A phenylalanine on a helix of the large ribosomal subunit protein uL23, from Planctomycetota, marked the site studied here, alongside a short proline-containing strand and the C-terminal tail. The binder was a nanobody. All structures and outcomes came from computer prediction, and none from experiment.

Target: MTNLDRFYSIIRKPVLSEKATYDTGGRNAYHFRVPVDANKVEIKRAVEKLFNVKVTKVNTLTKRAKPVRRGWVSGTSQAWKRAMVTIAQGQTIEIL

Starting nanobody: EVQLVESGGGLVQAGGSLRLSCVASGIDIEDYPLAWYRQPPGNERDWVATILYSAINRADSVKGRFTVSRDNAKNTLYLQMNSLEPEDTATYYCWDFYNDIWGQGTLVTVSS

Predicted starting complex, target first:
């Protein structure tokens, strides 16, 4: 049952950056924050259901928790994963 | 206690327009992936459109005719439906993907 709660919360905020913009225009790929322990299959299924697209490729980059730059090192809330999700040719997600 | 309430449905002639509203409570709609689905009479729910922050996707069958938008101050999601066809006849629902919460639906009937 926890898998259903996890499924609904896998796809987080879109990542908007110069690189994300280039990827959208050049690769039909979209960037999202996801939980650090999300795997590519889970990410693919969540994006397909949320946006009703066919995902052809998922690339991930794990951003490990960093020590807090204010001088404490036990920050655990900063771990996250960046997913680059490539969708089928002919499909798009509009970025406003 | 998240709640979604749809409104704006009705009877319209083919070629006409309607704007549906989905008023949310218990969430700030800016931060949540929200979707429009529709259920034609006697059929399963079909996806219409999704919005998450600045990312939007719409079904091919409604591209160019339907526009999704939101008003964060009113916590309301909109579906502007133009050039309506009889095939658009359905009960329209909004859906909160994160909480898996549906509204009650609003009926749209498009006559020939």
């Amino acid at each position: 049952m926890t898998n259903l709660d996890r499924f609904y919360s896998i796809i987080r905020k879109p990542v908007l950056s110069e690189k994300a913009t280039y990827d959208t225009g050049g690769r039909n790929a979209y960037h999202f924050r996801v939980p650090v322990d999300a795997n590519k299959v889970e990410i693919k299924r969540a994006v397909e259901k949320l946006f009703n697209v066919k995902v052809t490729k998922v690339n991930t980059l794990t951003k490990r928790a960093k020590p807090v730059r204010r001088g404490w090192v036990s920050g655990t809330s900063q771990a996250w994963k960046r997913a680059m999700v490539t969708i089928a040719q002919g499909q798009t997600i509009e970025i406003l | 206690e998240v709640q979604l309430v749809e409104s704006g449905g009705g009877l319209v002639q083919a070629g006409g327009s309607l704007r549906l509203s989905c008023v949310a409570s218990g969430i700030d709609i800016e931060d949540y992936p929200l979707a429009w689905y529709r259920q034609p009479p006697g059929n399963e729910r079909d996806w219409v459109a999704t919005i998450l922050y600045s990312a939007i996707n719409r079904a091919d069958s409604v591209k160019g005719r339907f526009t999704v938008s939101r008003d964060n101050a009113k916590n309301t999601l909109y579906l502007q439906m133009n050039s309506l066809e009889p095939e658009d006849t359905a009960t329209y629902y909004c859906w909160d993907f994160y909480n898996d919460i549906w509204g009650q639906g609003t009926l749209v009937t498009v006559s020939s």

Numbering runs sequentially along each chain, without an antibody scheme. Each variant was made from the parent, the best design at that point, and compared with it. All mutations were in the binder.

## Variant 1: L52I+Y98S

In CDR2, Leu52 lay against target Pro14 and Phe51. In CDR3, Tyr98 touched target Ser9 and Ile11, hydrogen-bonding to the latter's backbone. The variant was predicted to bind worse and had no reliable pose. Either isoleucine's earlier branching or serine's short reach could have been responsible.

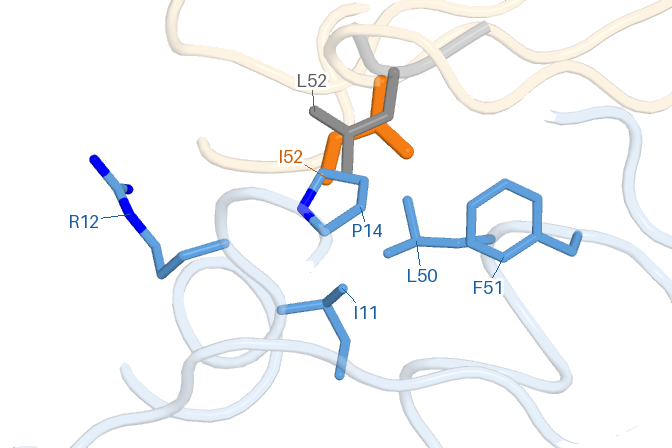
L52I near target Pro14 and Phe51, with the old side chain gray, the new one orange and target residues blue. The close-ups each come from a single predicted structure, whose polar contacts are dashed; only those that persist from model to model count as bonds in the text.

## Variant 2: S54G+I56T

CDR2 residues Ser54 and Ile56 both touched target Leu96 and made backbone-to-backbone hydrogen bonds with Leu96 and Glu94, respectively. Predicted binding was essentially unchanged. The packing on Leu96 disappeared, but both bonds survived and Thr56 added another to Glu94, suggesting that the tail was held mainly through backbone.

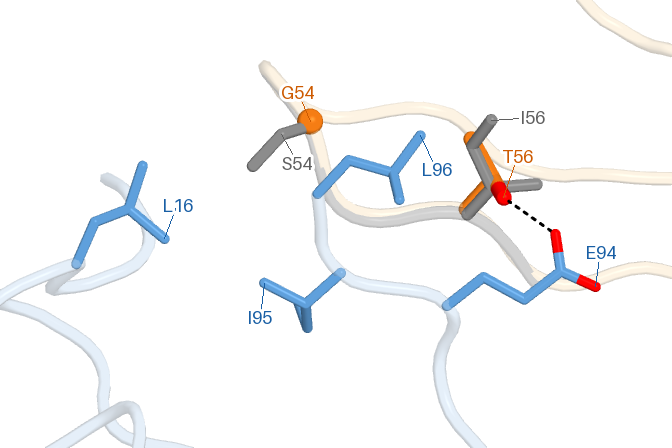
S54G+I56T beside target Glu94, Ile95 and Leu96.

## Variant 3: D100N

Asp100 in CDR3 rested on target Tyr8. Its neutral counterpart was predicted to bind about as well. Asn100 kept that contact, so the charge seemed dispensable, although binder Tyr98 lost its hold on target Ile11.

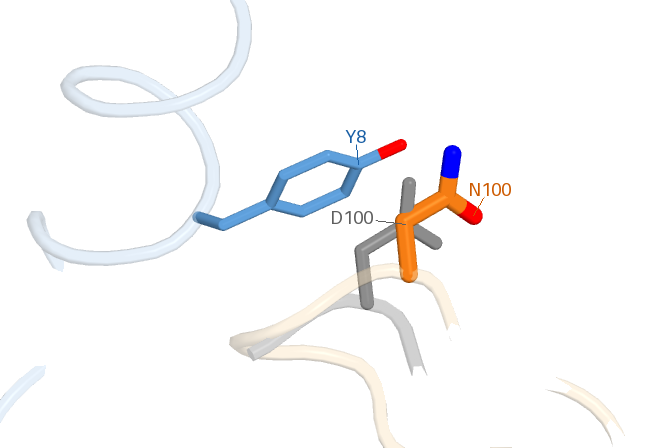
D100N next to target Tyr8.

## Variant 4: L52I+Y98H

These mutations replaced Leu52, on target Pro14 and Phe51, and Tyr98, on target Ser9 and Ile11. Binding was predicted to be worse, with no dependable pose. Keeping a ring at position 98 did not rescue the pair, casting some suspicion on Ile52.

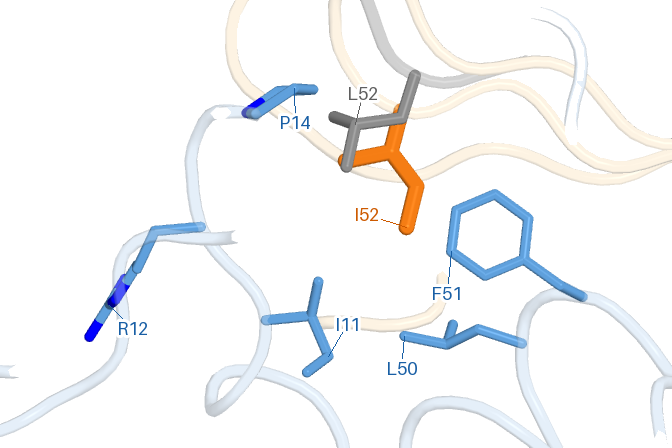
L52I among target Ile11, Pro14 and Phe51.

## Variant 5: L52I+N57S

Leu52 shared target Phe51 with CDR2's Asn57, which touched it and hydrogen-bonded to its backbone. This variant was also predicted to bind worse, and its placement was uncertain. Isoleucine was the recurring element, though never tested alone, and serine may have been too short to keep the bond.

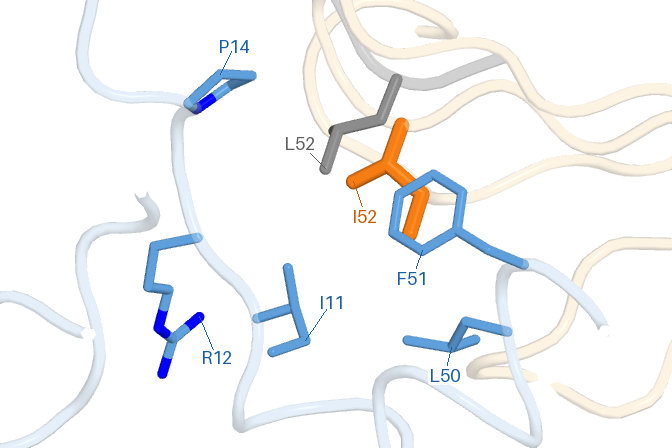
L52I near target Leu50 and Phe51.

## Variant 6: N57E+D100V

Asn57 bonded to the backbone of target Phe51, while Asp100 touched target Tyr8. The pair was predicted to bind worse and gave no trustworthy pose. Glutamate cannot donate a hydrogen bond to a backbone carbonyl as asparagine can, a plausible cost, but valine may also have contributed.

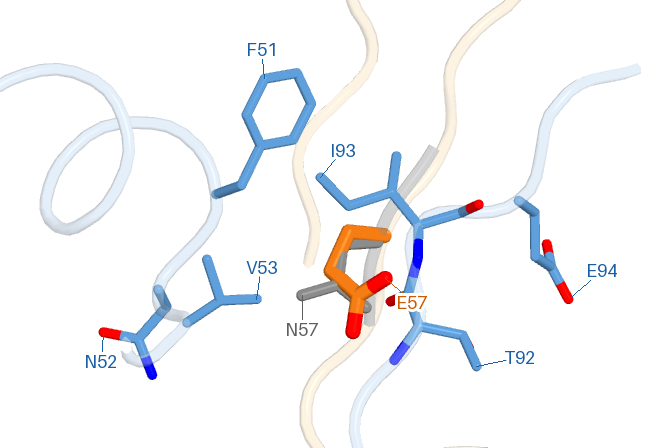
N57E overlaid on the parent's pose, near target Phe51 and Glu94.

## Variant 7: N57F+F97L+Y98D

Asn57 contacted target Phe51, and Tyr98 target Ser9 and Ile11. CDR3's Phe97 sat among target Phe7, Tyr8, Lys49 and Leu50. Predicted binding was far worse, and no convincing pose emerged. An amide and both CDR3 rings went together, so the blame could not be divided.

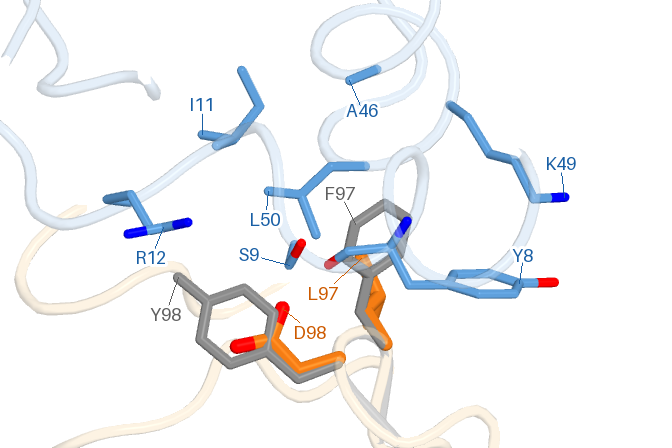
F97L+Y98D overlaid on the parent's pose, near target Tyr8, Ile11 and Leu50.

## Variant 8: I56G+F97Y+Y98W

Ile56 lay along the target's tail, Phe97 against its helices, and Tyr98 by its Ser9 and Ile11. The variant was predicted to bind about the same. Gly56 kept the backbone bond to target Glu94, Tyr97 bonded to Phe7's backbone while packing on Tyr8 and Leu50, and Trp98 touched Ser9 and Arg12. Retaining aromatic rings probably helped preserve the fit.

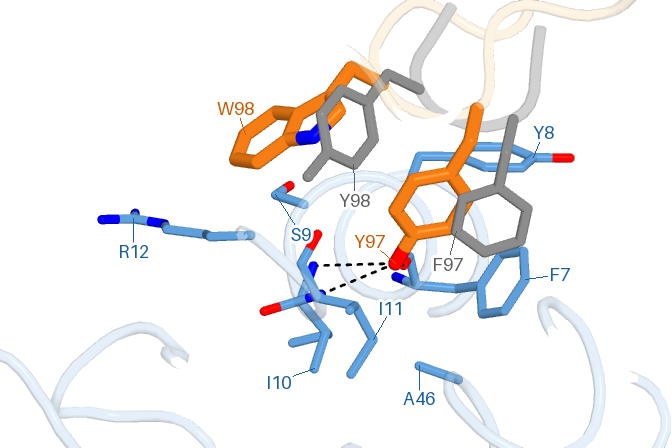
F97Y+Y98W beside target Phe7, Tyr8, Ser9 and Arg12.

## Variant 9: L52F

Leu52 bridged target Pro14 and Phe51. With phenylalanine there, the nanobody was predicted to bind far better, and it became the parent. Phe52 kept both contacts and reached target Ile11, Arg12 and Lys13. The broad, flat ring likely filled space between strand and helix that leucine had left open.

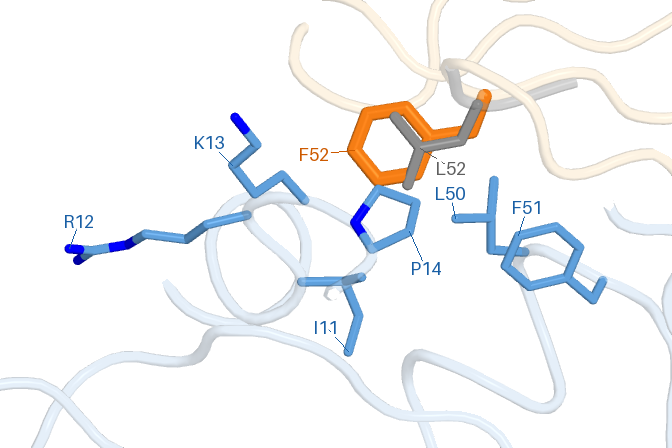
L52F against target Ile11, Arg12, Lys13, Pro14 and Phe51.

## Variant 10: F52V+N57I

Phe52 spanned the target's strand and Phe51, whose backbone bonded to Asn57. This combination was predicted to bind far worse, with no reliable pose. Valine presumably left the space underfilled, and isoleucine's side chain could not hydrogen-bond.

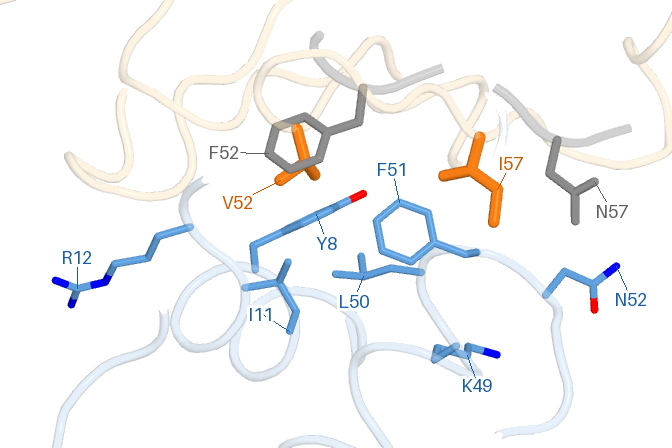
F52V+N57I near target Arg12, Leu50 and Phe51.

## Variant 11: P33V

Pro33 in CDR1 touched only target Leu50. Valine was predicted to bind far worse, leaving the pose unresolved. So modest a contact hardly explained the drop; proline's rigid backbone may have shaped the binding surface.

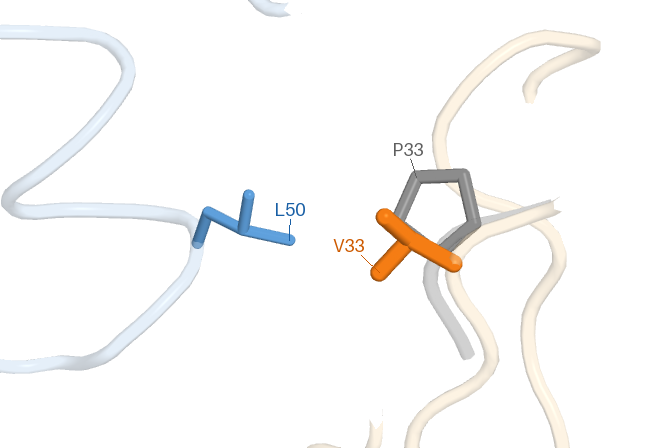
P33V beside target Leu50.

## Variant 12: S54G+Y98R

Ser54 touched target Leu96 and paired with its backbone, while Tyr98 now bonded to the backbones of target Ile11 and Arg12. The variant was predicted to bind better, and both mutations were carried forward. Gly54 and Arg98 kept those hydrogen bonds, so the contacts did not explain the gain. Arginine is a good donor to backbone carbonyls, but neither mutation was tested alone.

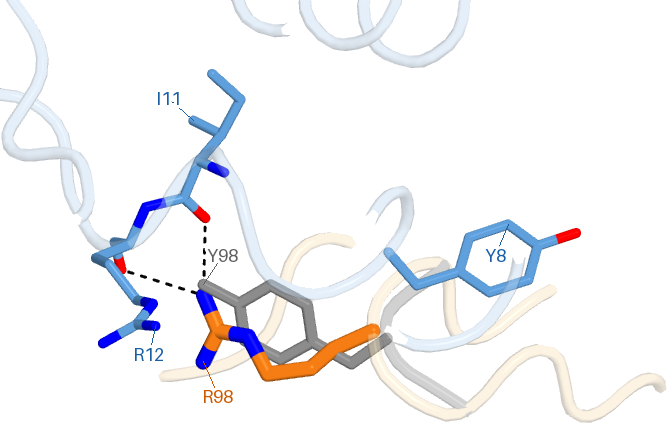
Y98R near target Tyr8, Ile11 and Arg12.

## Variant 13: I56L+F97L

Ile56 bonded to target Glu94 and touched Leu96, while Phe97 packed on target Phe7, Tyr8, Lys49 and Leu50. Binding was predicted to be far worse. Leu56 kept the tail contacts, but Leu97 lost Phe7 and Lys49, and binder Phe52, Trp95 and Asp100 each lost an interaction. The missing ring was the likelier cause, consistent with variants 7 and 8.

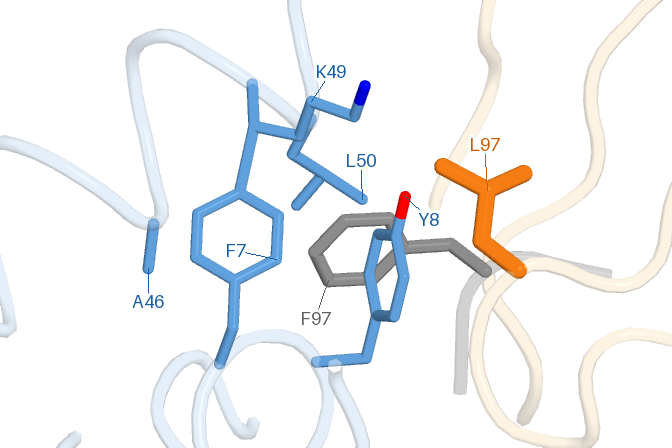
F97L among target Phe7, Tyr8, Lys49 and Leu50.

## Variant 14: Y32S+A55L+D100N

CDR1's Tyr32 had no stable target contact, CDR2's Ala55 touched target Phe51, and Asp100 packed on and hydrogen-bonded to target Tyr8. Together, the mutations were predicted to improve binding, and all entered the parent. Ser32 stayed off the target and Asn100 kept aspartate's contacts, while Leu55 reached target Pro14, Phe32 and Ile93 as well as Phe51. Filling that hydrophobic pocket was the likeliest benefit, though it was not isolated.

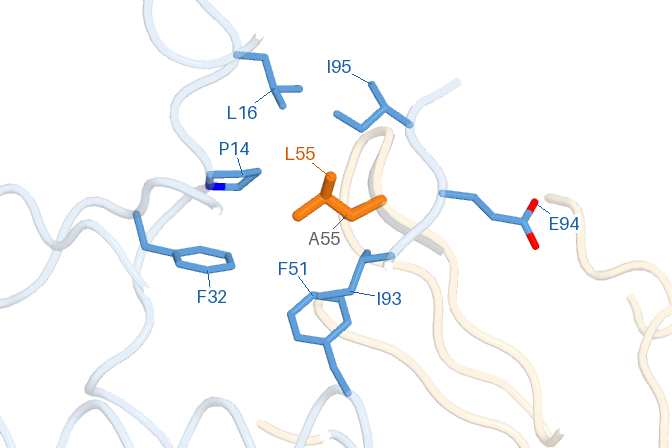
A55L among target Pro14, Phe32, Phe51 and Ile93.

## Variant 15: T50Y

Thr50 in CDR2 packed on target Leu50 and Phe51 and hydrogen-bonded to Leu50's backbone. Tyrosine was predicted to bind far worse and yielded no credible pose. It was probably too bulky, with its hydroxyl too far out to replace the bond.

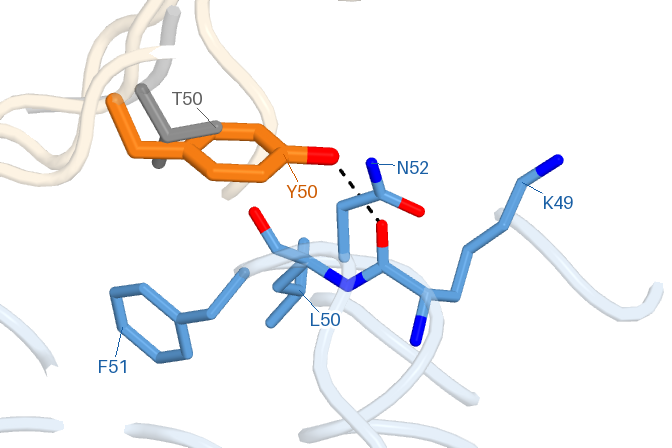
T50Y near target Leu50 and Phe51.

## Variant 16: F52Y+G54S+L55E

Phe52 lay on target Arg12, Lys13, Pro14 and Phe51, Gly54 paired with target Leu96, and Leu55 occupied the hydrophobic pocket. The variant was predicted to bind worse, and the parent stood. Yet Tyr52 added bonds to the backbones of Arg12 and Lys13, Ser54 kept its pairing, and Glu55 stayed in the pocket and reached target Ile95. Burying a carboxylate may have outweighed the new contacts, though the other mutations could have contributed.

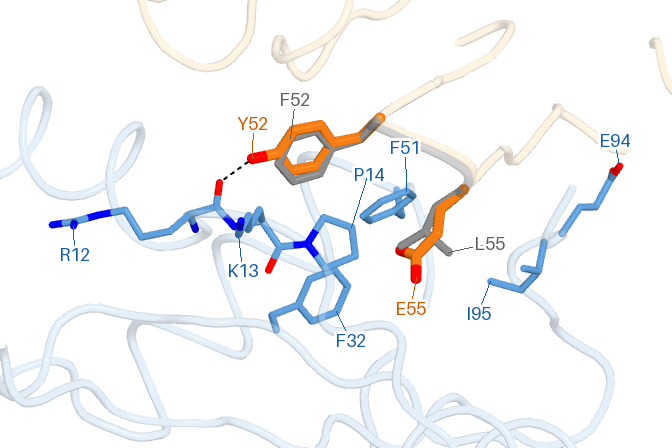
F52Y+L55E near target Arg12, Lys13, Pro14, Phe32 and Phe51.

## What the predictions favor

Variant 14 was the best overall, carrying Y32S+L52F+S54G+A55L+Y98R+D100N. It had a confidently modelled interface and was predicted to bind far better than the start.

Final nanobody: EVQLVESGGGLVQAGGSLRLSCVASGIDIEDSPLAWYRQPPGNERDWVATIFYGLINRADSVKGRFTVSRDNAKNTLYLQMNSLEPEDTATYYCWDFRNNIWGQGTLVTVSS

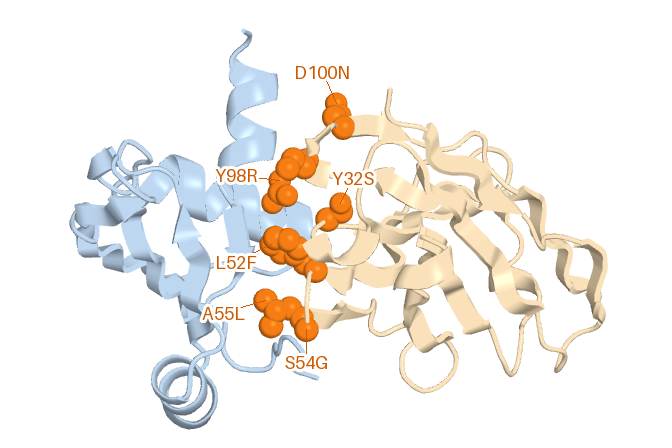
The final complex, with the target pale blue, the binder pale orange and the mutated side chains as orange spheres.

The predictions favored hydrophobic packing around target Pro14 and Phe51: phenylalanine at binder position 52, the clearest single gain, and probably leucine at 55. Target Phe7, Tyr8 and Leu50 appeared to want an aromatic ring at binder 97.

Around that core, the favored design hydrogen-bonded to the target's backbone, with Thr50 reaching Leu50, Asn57 reaching Phe51, and Arg98 reaching Ile11 and Arg12. Binder positions 54 and 56 paired with the tail through backbone and tolerated glycine, while binder Arg58, never varied, formed a salt bridge with target Glu94. Binder position 100 accepted aspartate or asparagine against target Tyr8.

The predictions argued most directly against valine at binder 33 and tyrosine at binder 50. On evidence from combined mutations only, they also disfavored isoleucine or valine at 52, a buried charge at 55, leucine at 97 and replacing Asn57.